Target: a cytotoxic translational repressor from a toxin-antitoxin stability system in Cyanobacteriota.

Target sequence: MATRYHLKVHPKVTSEDVHILPEDLKTDFEEIFKPVLQEDPHKCDFLPWHNLTGGLQNYRALEIEWEGDPNAYRLVYRICEKPAPKRVEILSFAEHDPAYEKAKERLRRRRNK

Starting nanobody, numbered sequentially along the chain: QVQLVESGGGLVQAGGSLKVSCAASGRPISLFEVAWFRQAPGKEREFVSGIRRNDKTEYADSVKGRFTISRDNTKNTVSLQMDSLKPEDTAVYYCAAYLGRLRGLDIESRYSYWGQGTQVTVSS

Co-folded model of the target and the binder:
Amino acid sequence: MATRYHLKVHPKVTSEDVHILPEDLKTDFEEIFKPVLQEDPHKCDFLPWHNLTGGLQNYRALEIEWEGDPNAYRLVYRICEKPAPKRVEILSFAEHDPAYEKAKERLRRRRNK
Amino acid sequence: QVQLVESGGGLVQAGGSLKVSCAASGRPISLFEVAWFRQAPGKEREFVSGIRRNDKTEYADSVKGRFTISRDNTKNTVSLQMDSLKPEDTAVYYCAAYLGRLRGLDIESRYSYWGQGTQVTVSS
């Protein structure tokens, strides 16, 4: 029996990222992306995603289309199977380049603390 | 996850009407972009109609003006009203759904969830 993943959303996703999203993507974050990642972050209900490299090694990005552009937005996350409880850590949700820039900065700050 | 079950297929005479429905369970249908595809014997499966989460609709040229797609969030269904049916509309009709937003509704490889299909037969 598969259990849901816990969800760990970086505070700046909530305090910064979500506020500048289009309203429909704010809704999708709560109603689609969070639940999908909690239920099965590996399959993501077949939403498109890819592995990241370099400074974001071991992270993934959901590929989020907006207004016909499949590269418009990214949600950056990591799947943590251990230690318990298993969880998905969401690091950023923003337009393509800002999403990666914010994620790298937030990860760097966490590692330096 | 969502499960899709089509219903309402049957035998109808040319010029007649039929309504097929796609019932969703497991998640609200309002979260999905939904399309109908159909496959006649010996032919490739083709796009018929789709409805976006924002209620915008698309139709294949061959069915425009004759078919109407609609969504009922209360019943958790998407329906296809088929009027002025022709023998060439004979096919198995499939409901397909994608959780999220799609650039185009007519690309069948983008859809993650599929029903089992319902047979529509239009006699001369």

Every structure and effect described here came from computational prediction, and binding was never measured.

## Mutant 1: Y98S and L102T

Both mutations fell in the binder's CDR3, where Y98 grazed target L47 and P48, and L102 grazed target E65. The modelled interface deteriorated sharply, and the starting design remained the current lead.

The mutant could not be placed on the target with any confidence. Two large side chains had become small and polar, which may have removed support for the loop as well as their light contacts. Neither mutation could be blamed individually.

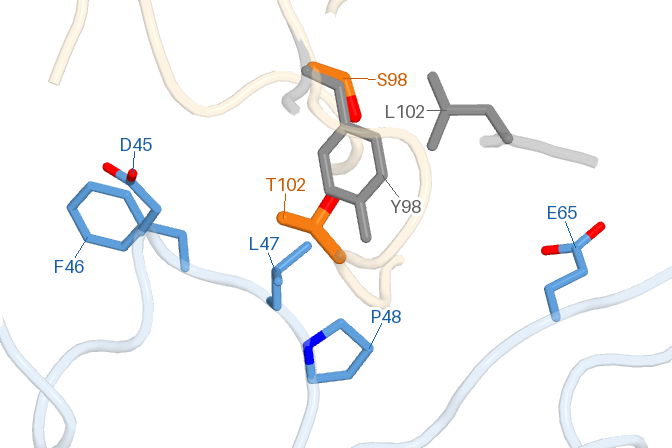
Y98S and L102T overlaid on the earlier design's pose near target D45, F46, L47, P48 and E65, with old side chains in gray, new ones in orange and target residues in blue. Throughout, dashed lines are the polar contacts of just the one model drawn; the text goes by what most predictions agree on, which may be fewer bonds.

## Mutant 2: N54S and R103Y

Binder N54, in CDR2, had no consistent contact. R103, in CDR3, lay against target G68 and P70, hydrogen bonded to the G68 backbone, and used its own backbone to bond to E65. The pair was predicted to strengthen binding and became the current lead.

S54 stayed off the target, while Y103 packed on target E67 and G68. Binder Y113 also gained a hydrogen bond to the target D45 backbone. A flat ring plausibly suited the exposed backbone around a glycine, although this mutant did not separate the two mutations.

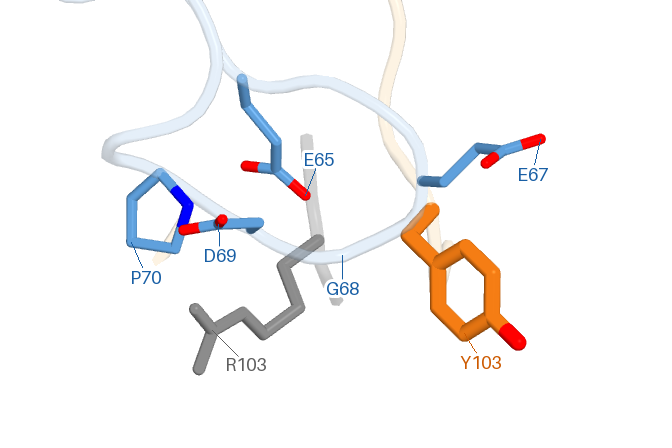
R103Y beside target E65, E67, G68, D69 and P70.

## Mutant 3: L31F

In the current lead, CDR1 residue L31 made only glancing contact with target E31 and I32. Phenylalanine here was expected to hurt, so leucine stayed.

F31 actually packed more fully on both of these helix residues, so the contacts did not explain the loss. The rigid ring may have been harder to accommodate than leucine.

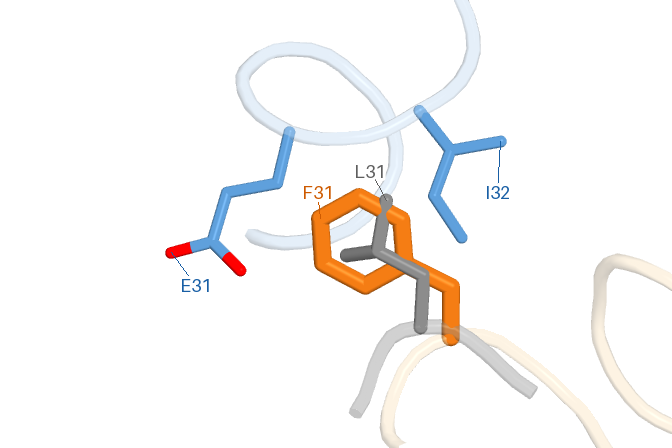
L31F next to target E31 and I32.

## Mutant 4: R52Q

Binder R52 sat in CDR2 without any lasting hold on the target. With glutamine in its place the modelled interface improved, and the mutation was carried forward.

Q52 made no regular contact either, but binder Y103 now also packed on target E65 and W66. The benefit was presumably indirect, perhaps because removing a long, charged side chain let the neighbouring CDR3 settle differently.

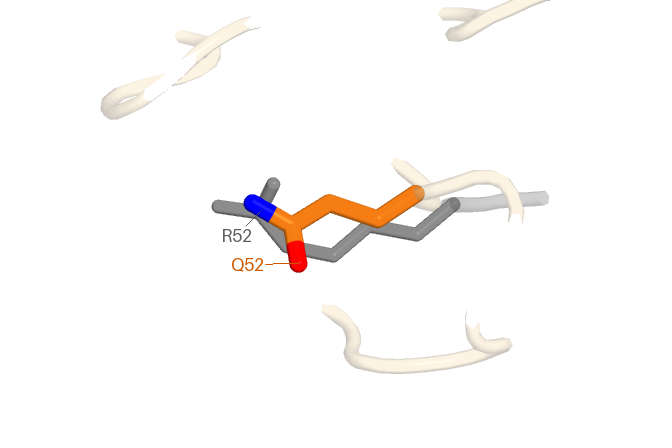
R52Q, with no target residue close enough to be drawn.

## Mutant 5: G100A and Y103W

In CDR3, G100 brushed target I32, and Y103 covered the target loop from E65 to G68. Enlarging both was predicted to weaken binding, and the current lead was kept.

The binder shifted on the target. A100 lightly touched target I32 and L47, while W103 packed on P48, E63, E65 and P70 and hydrogen bonded to the E63 backbone. Binder L99 reached target L47, and binder R101 picked up target F33 and the E65 backbone. However, R101 lost its packing and salt bridge with target D24, and binder R110 lost its salt bridge with target E65. Extra bulk at either position could have forced this apparently poor trade.

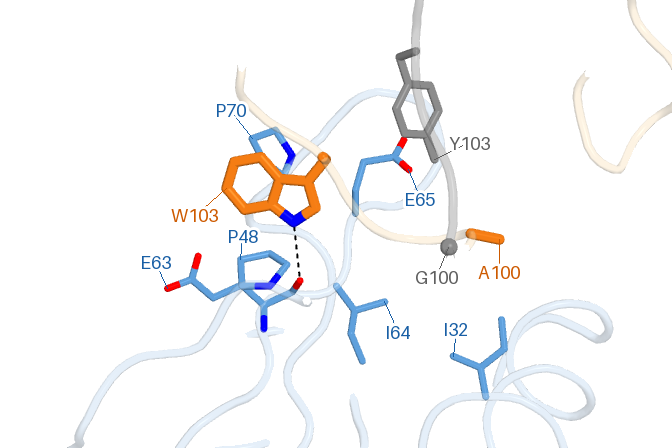
G100A and Y103W, with the old binder laid onto the new pose, near target I32, P48, E63, I64, E65 and P70.

## Mutant 6: E33A and S112G

Binder E33, in CDR1, had no stable contact, whereas S112 in CDR3 packed on target F46. Trimming both was expected to help, and this mutant took over as the current lead.

A33 remained out of contact and G112 only skimmed F46. Binder Y98 now packed on target L47, and Y113 packed on target D45 while losing its bond to that residue's backbone. Glycine may have let CDR3 sit more comfortably, or removing a negative charge may have suited this acidic surface. The two effects could not be told apart.

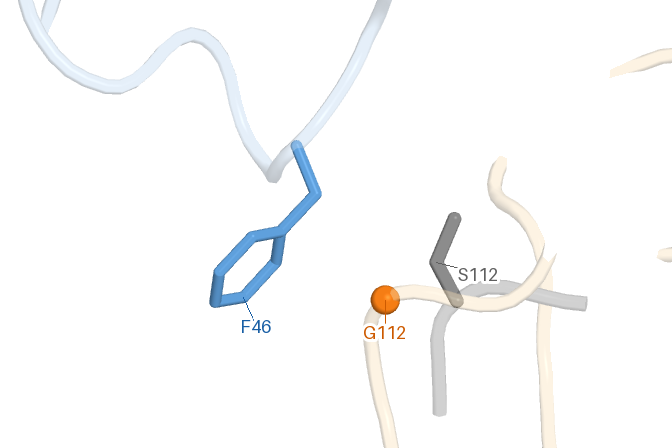
S112G beside target F46.

## Mutant 7: G100V

This mutation added a branched side chain where binder G100 just reached target I32. It was predicted to weaken binding greatly and was dropped.

V100 packed on target I32 and F33, a reasonable chemical match, but binder Y98 lost its packing on target L47. Valine probably crowded a close approach or disfavoured a backbone shape that glycine allowed.

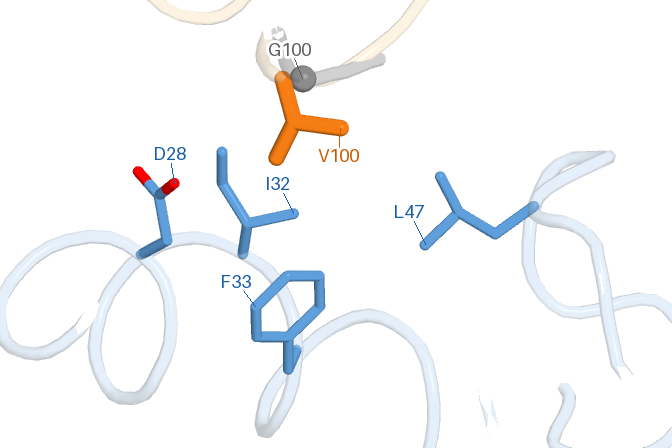
G100V among target D28, I32, F33 and L47.

## Mutant 8: D55G

Binder D55 was a CDR2 residue with no persistent target contact. The modelled interface was essentially unchanged by the mutation, and the current lead kept its aspartate.

G55 did not engage the target either. Removing a negative charge was evidently not enough to help at this position, probably because it lay outside the interface.

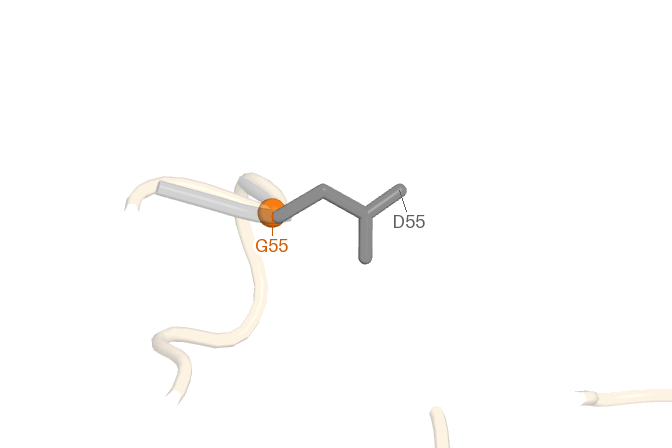
D55G, with no target residue near enough to show.

## Mutant 9: G104N

G104 followed Y103 in the binder's CDR3 and had no regular contact of its own. Asparagine was expected to make little difference and was not carried forward.

N104 grazed target E65. Binder Y103 gained a hydrogen bond from its backbone to E65, but gave up packing on E65 and W66 and a bond to the target E67 backbone. The loop seemed able to rearrange here at little net cost.

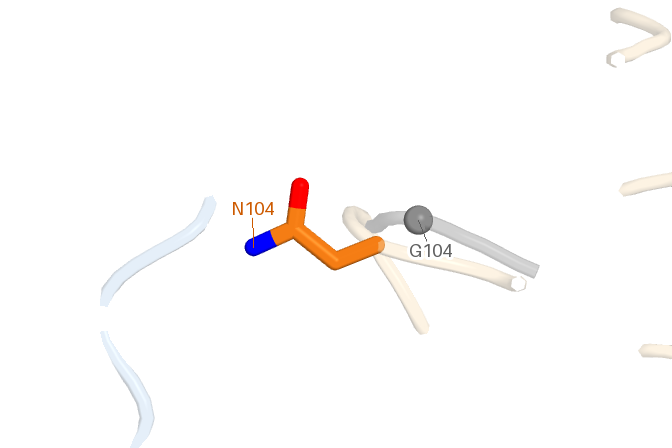
G104N, with no target residue within drawing range.

## Mutant 10: Y103R and G112S

These mutations restored two starting residues. Binder Y103 had packed along target E65 to G68 and bonded to the E67 backbone, while G112 lightly touched target F46. The modelled interface deteriorated badly, so the current lead stood.

R103 packed only on G68, with a bond from its own backbone to E65. S112 regained packing on F46, but binder Y98 lost target L47. The reduced coverage of the target loop was a plausible cause, though either reversion could have contributed.

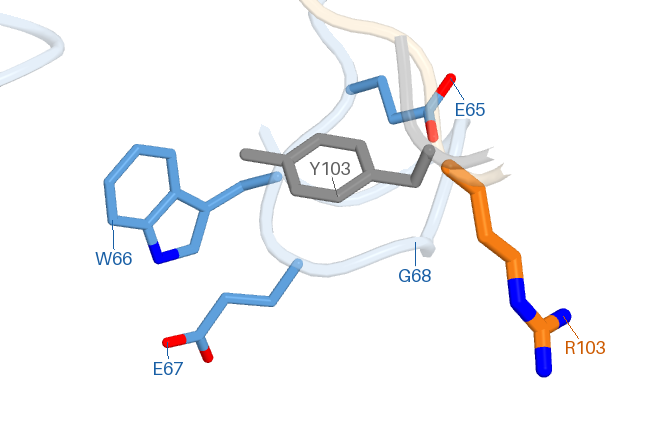
Y103R against target E65, W66, E67 and G68.

## Mutant 11: R27K and Y103I

In CDR1, binder R27 formed salt bridges with target E39 and D45, while Y103 lay across the target's E65 to G68 loop. Together the mutations were expected to hurt, and neither was kept.

K27 preserved both salt bridges, but I103 reached only G68. That pointed to position 103, where a short, branched side chain lacked tyrosine's broad face and hydroxyl. A cost from lysine could not be excluded.

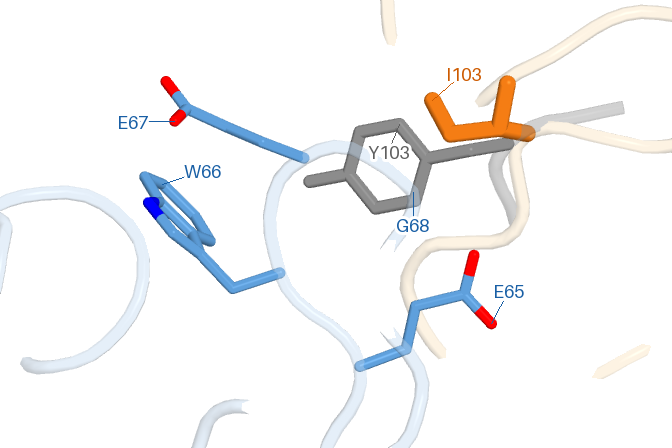
Y103I against target E65, W66, E67 and G68.

## Mutant 12: Y103R

Here binder Y103, with its packing on target E65 to G68 and its bond to the E67 backbone, was replaced alone. The prediction was for much weaker binding, and tyrosine stayed in the current lead.

R103 packed only on G68 and formed no salt bridge, despite the nearby glutamates. This isolated the value of tyrosine over arginine and suggested that the loop rewarded a well-fitted ring more than an opposite charge.

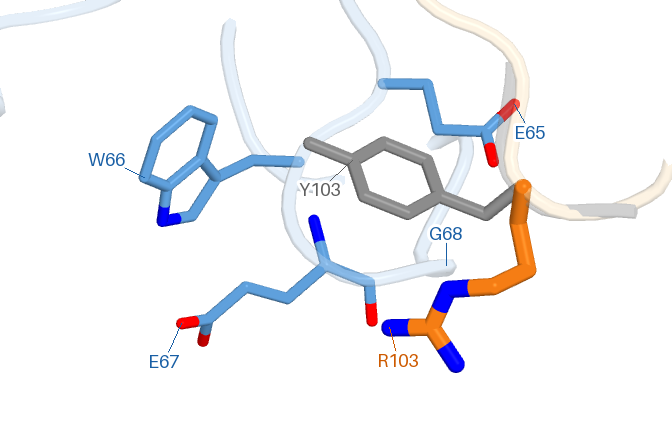
Y103R alone, beside target E65, W66, E67 and G68.

## Mutant 13: R101Y

Binder R101, in CDR3, formed salt bridges with target D24 and D28 and packed on D24 and W66. Tyrosine was expected to hurt severely and was discarded.

Y101 held no consistent contact with the target. A neutral ring could not replace the charge pairing with two aspartates on the helix, which likely accounted for much of the loss.

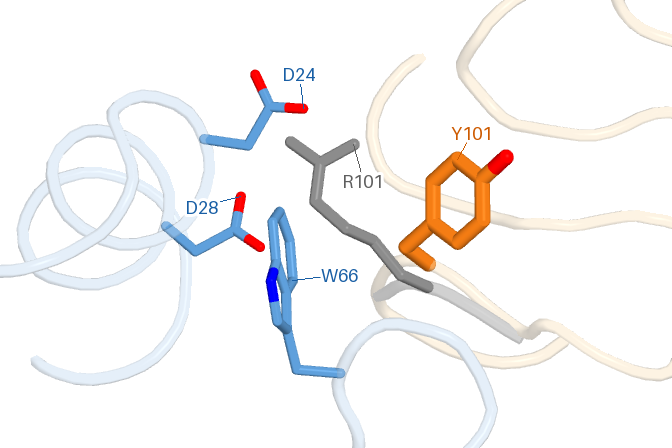
R101Y near target D24, D28 and W66.

## Mutant 14: R101K

This mutation kept the positive charge of binder R101, the residue linking target D24, D28 and W66. The modelled interface deteriorated drastically, leaving the current lead in place.

Like tyrosine, lysine made no lasting contact. Charge alone therefore seemed insufficient. Arginine's flat guanidinium group reaches farther and donates hydrogen bonds in several directions, which probably let it span both aspartates while resting against the tryptophan.

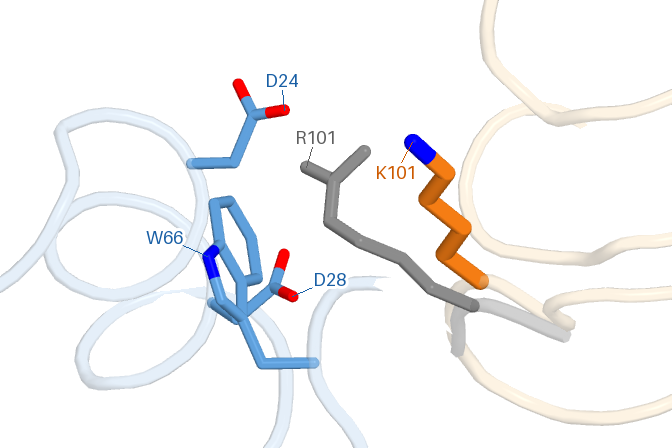
R101K near target D24, D28 and W66.

## Mutant 15: G100L

Leucine replaced binder G100, which had only slight contact with target I32. A large loss of binding strength was predicted, and glycine was retained.

L100 packed on target D28, I32, F33 and L47, but neighbouring binder R101 lost its packing on target D24. As with valine, new hydrophobic contacts came with a loss elsewhere in CDR3. All the substitutions tried here, including alanine in a double mutant, were consistent with the loop needing glycine's small size or backbone freedom.

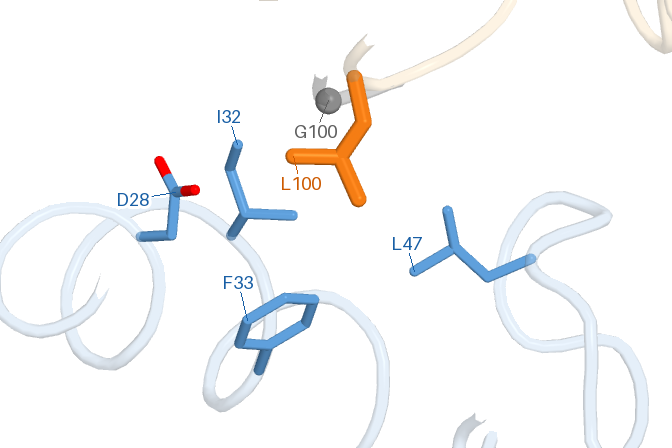
G100L among target D28, I32, F33 and L47.

## Mutant 16: R53M

In CDR2, binder R53 formed a salt bridge with target D28. Methionine was predicted to strengthen binding, and this mutant became the current lead.

M53 gave up the salt bridge and packed on target I32, while the backbone of binder Q1 gained a hydrogen bond to target E39. Since binder R101 already paired with D28, a second arginine may have added less than a flexible, nonpolar side chain covering the isoleucine.

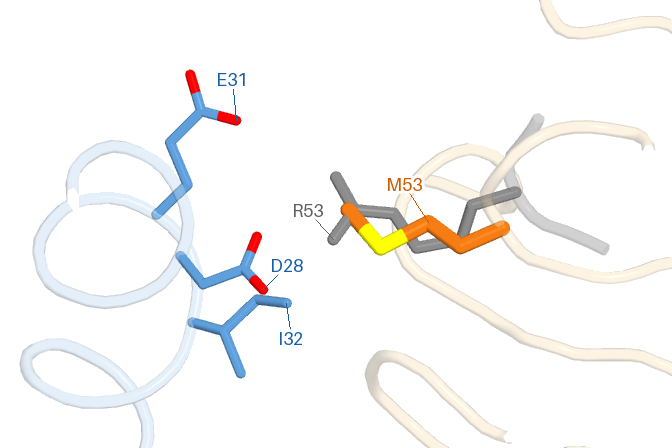
R53M beside target D28, E31 and I32.

## The best design and what the target favored

Mutant 16 was the best design overall, carrying E33A, R52Q, R53M, N54S, R103Y and S112G. Its interface was modelled with confidence and was greatly improved over the start.

Final sequence: QVQLVESGGGLVQAGGSLKVSCAASGRPISLFAVAWFRQAPGKEREFVSGIQMSDKTEYADSVKGRFTISRDNTKNTVSLQMDSLKPEDTAVYYCAAYLGRLYGLDIESRYGYWGQGTQVTVSS

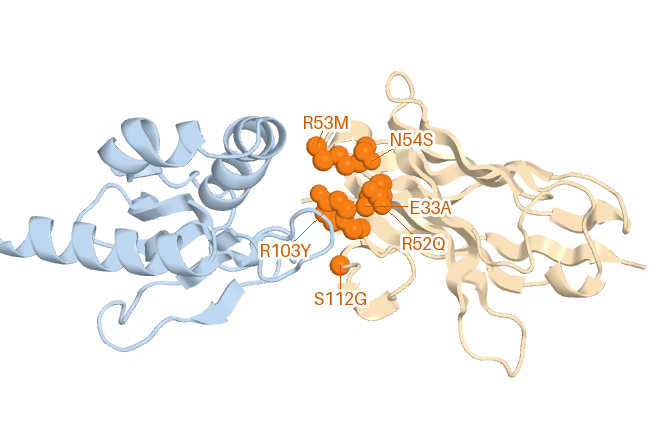
The whole final complex, with the target in pale blue, the binder in pale orange and side chains that differ from the start as orange spheres.

The predictions favored a binder that combined well-placed positive charges with nonpolar packing. The clearest requirements were arginine at binder 101, spanning target D24 and D28, and tyrosine at 103, lying along target E65 to G68. Binder R27 paired with target E39 and D45, and R110 with E65. Lysine kept the salt bridges at 27, though only in a double mutant that was expected to hurt.

Target I32 was best covered by aliphatic or flexible nonpolar side chains, supplied by binder L31, M53 and L99. The target loop from D45 to P48 took two tyrosines, with binder Y98 on L47 and P48, and Y113 on F46 and hydrogen bonded to D45. Binder positions 55 and 104 tolerated the changes tried.

The predictions argued against adding a side chain at binder 100, placing phenylalanine at 31, shrinking Y98 and L102 together, or replacing R101, even with lysine. They also discouraged using arginine simply because the target surface was acidic, since neutral residues did better at 52, 53 and 103.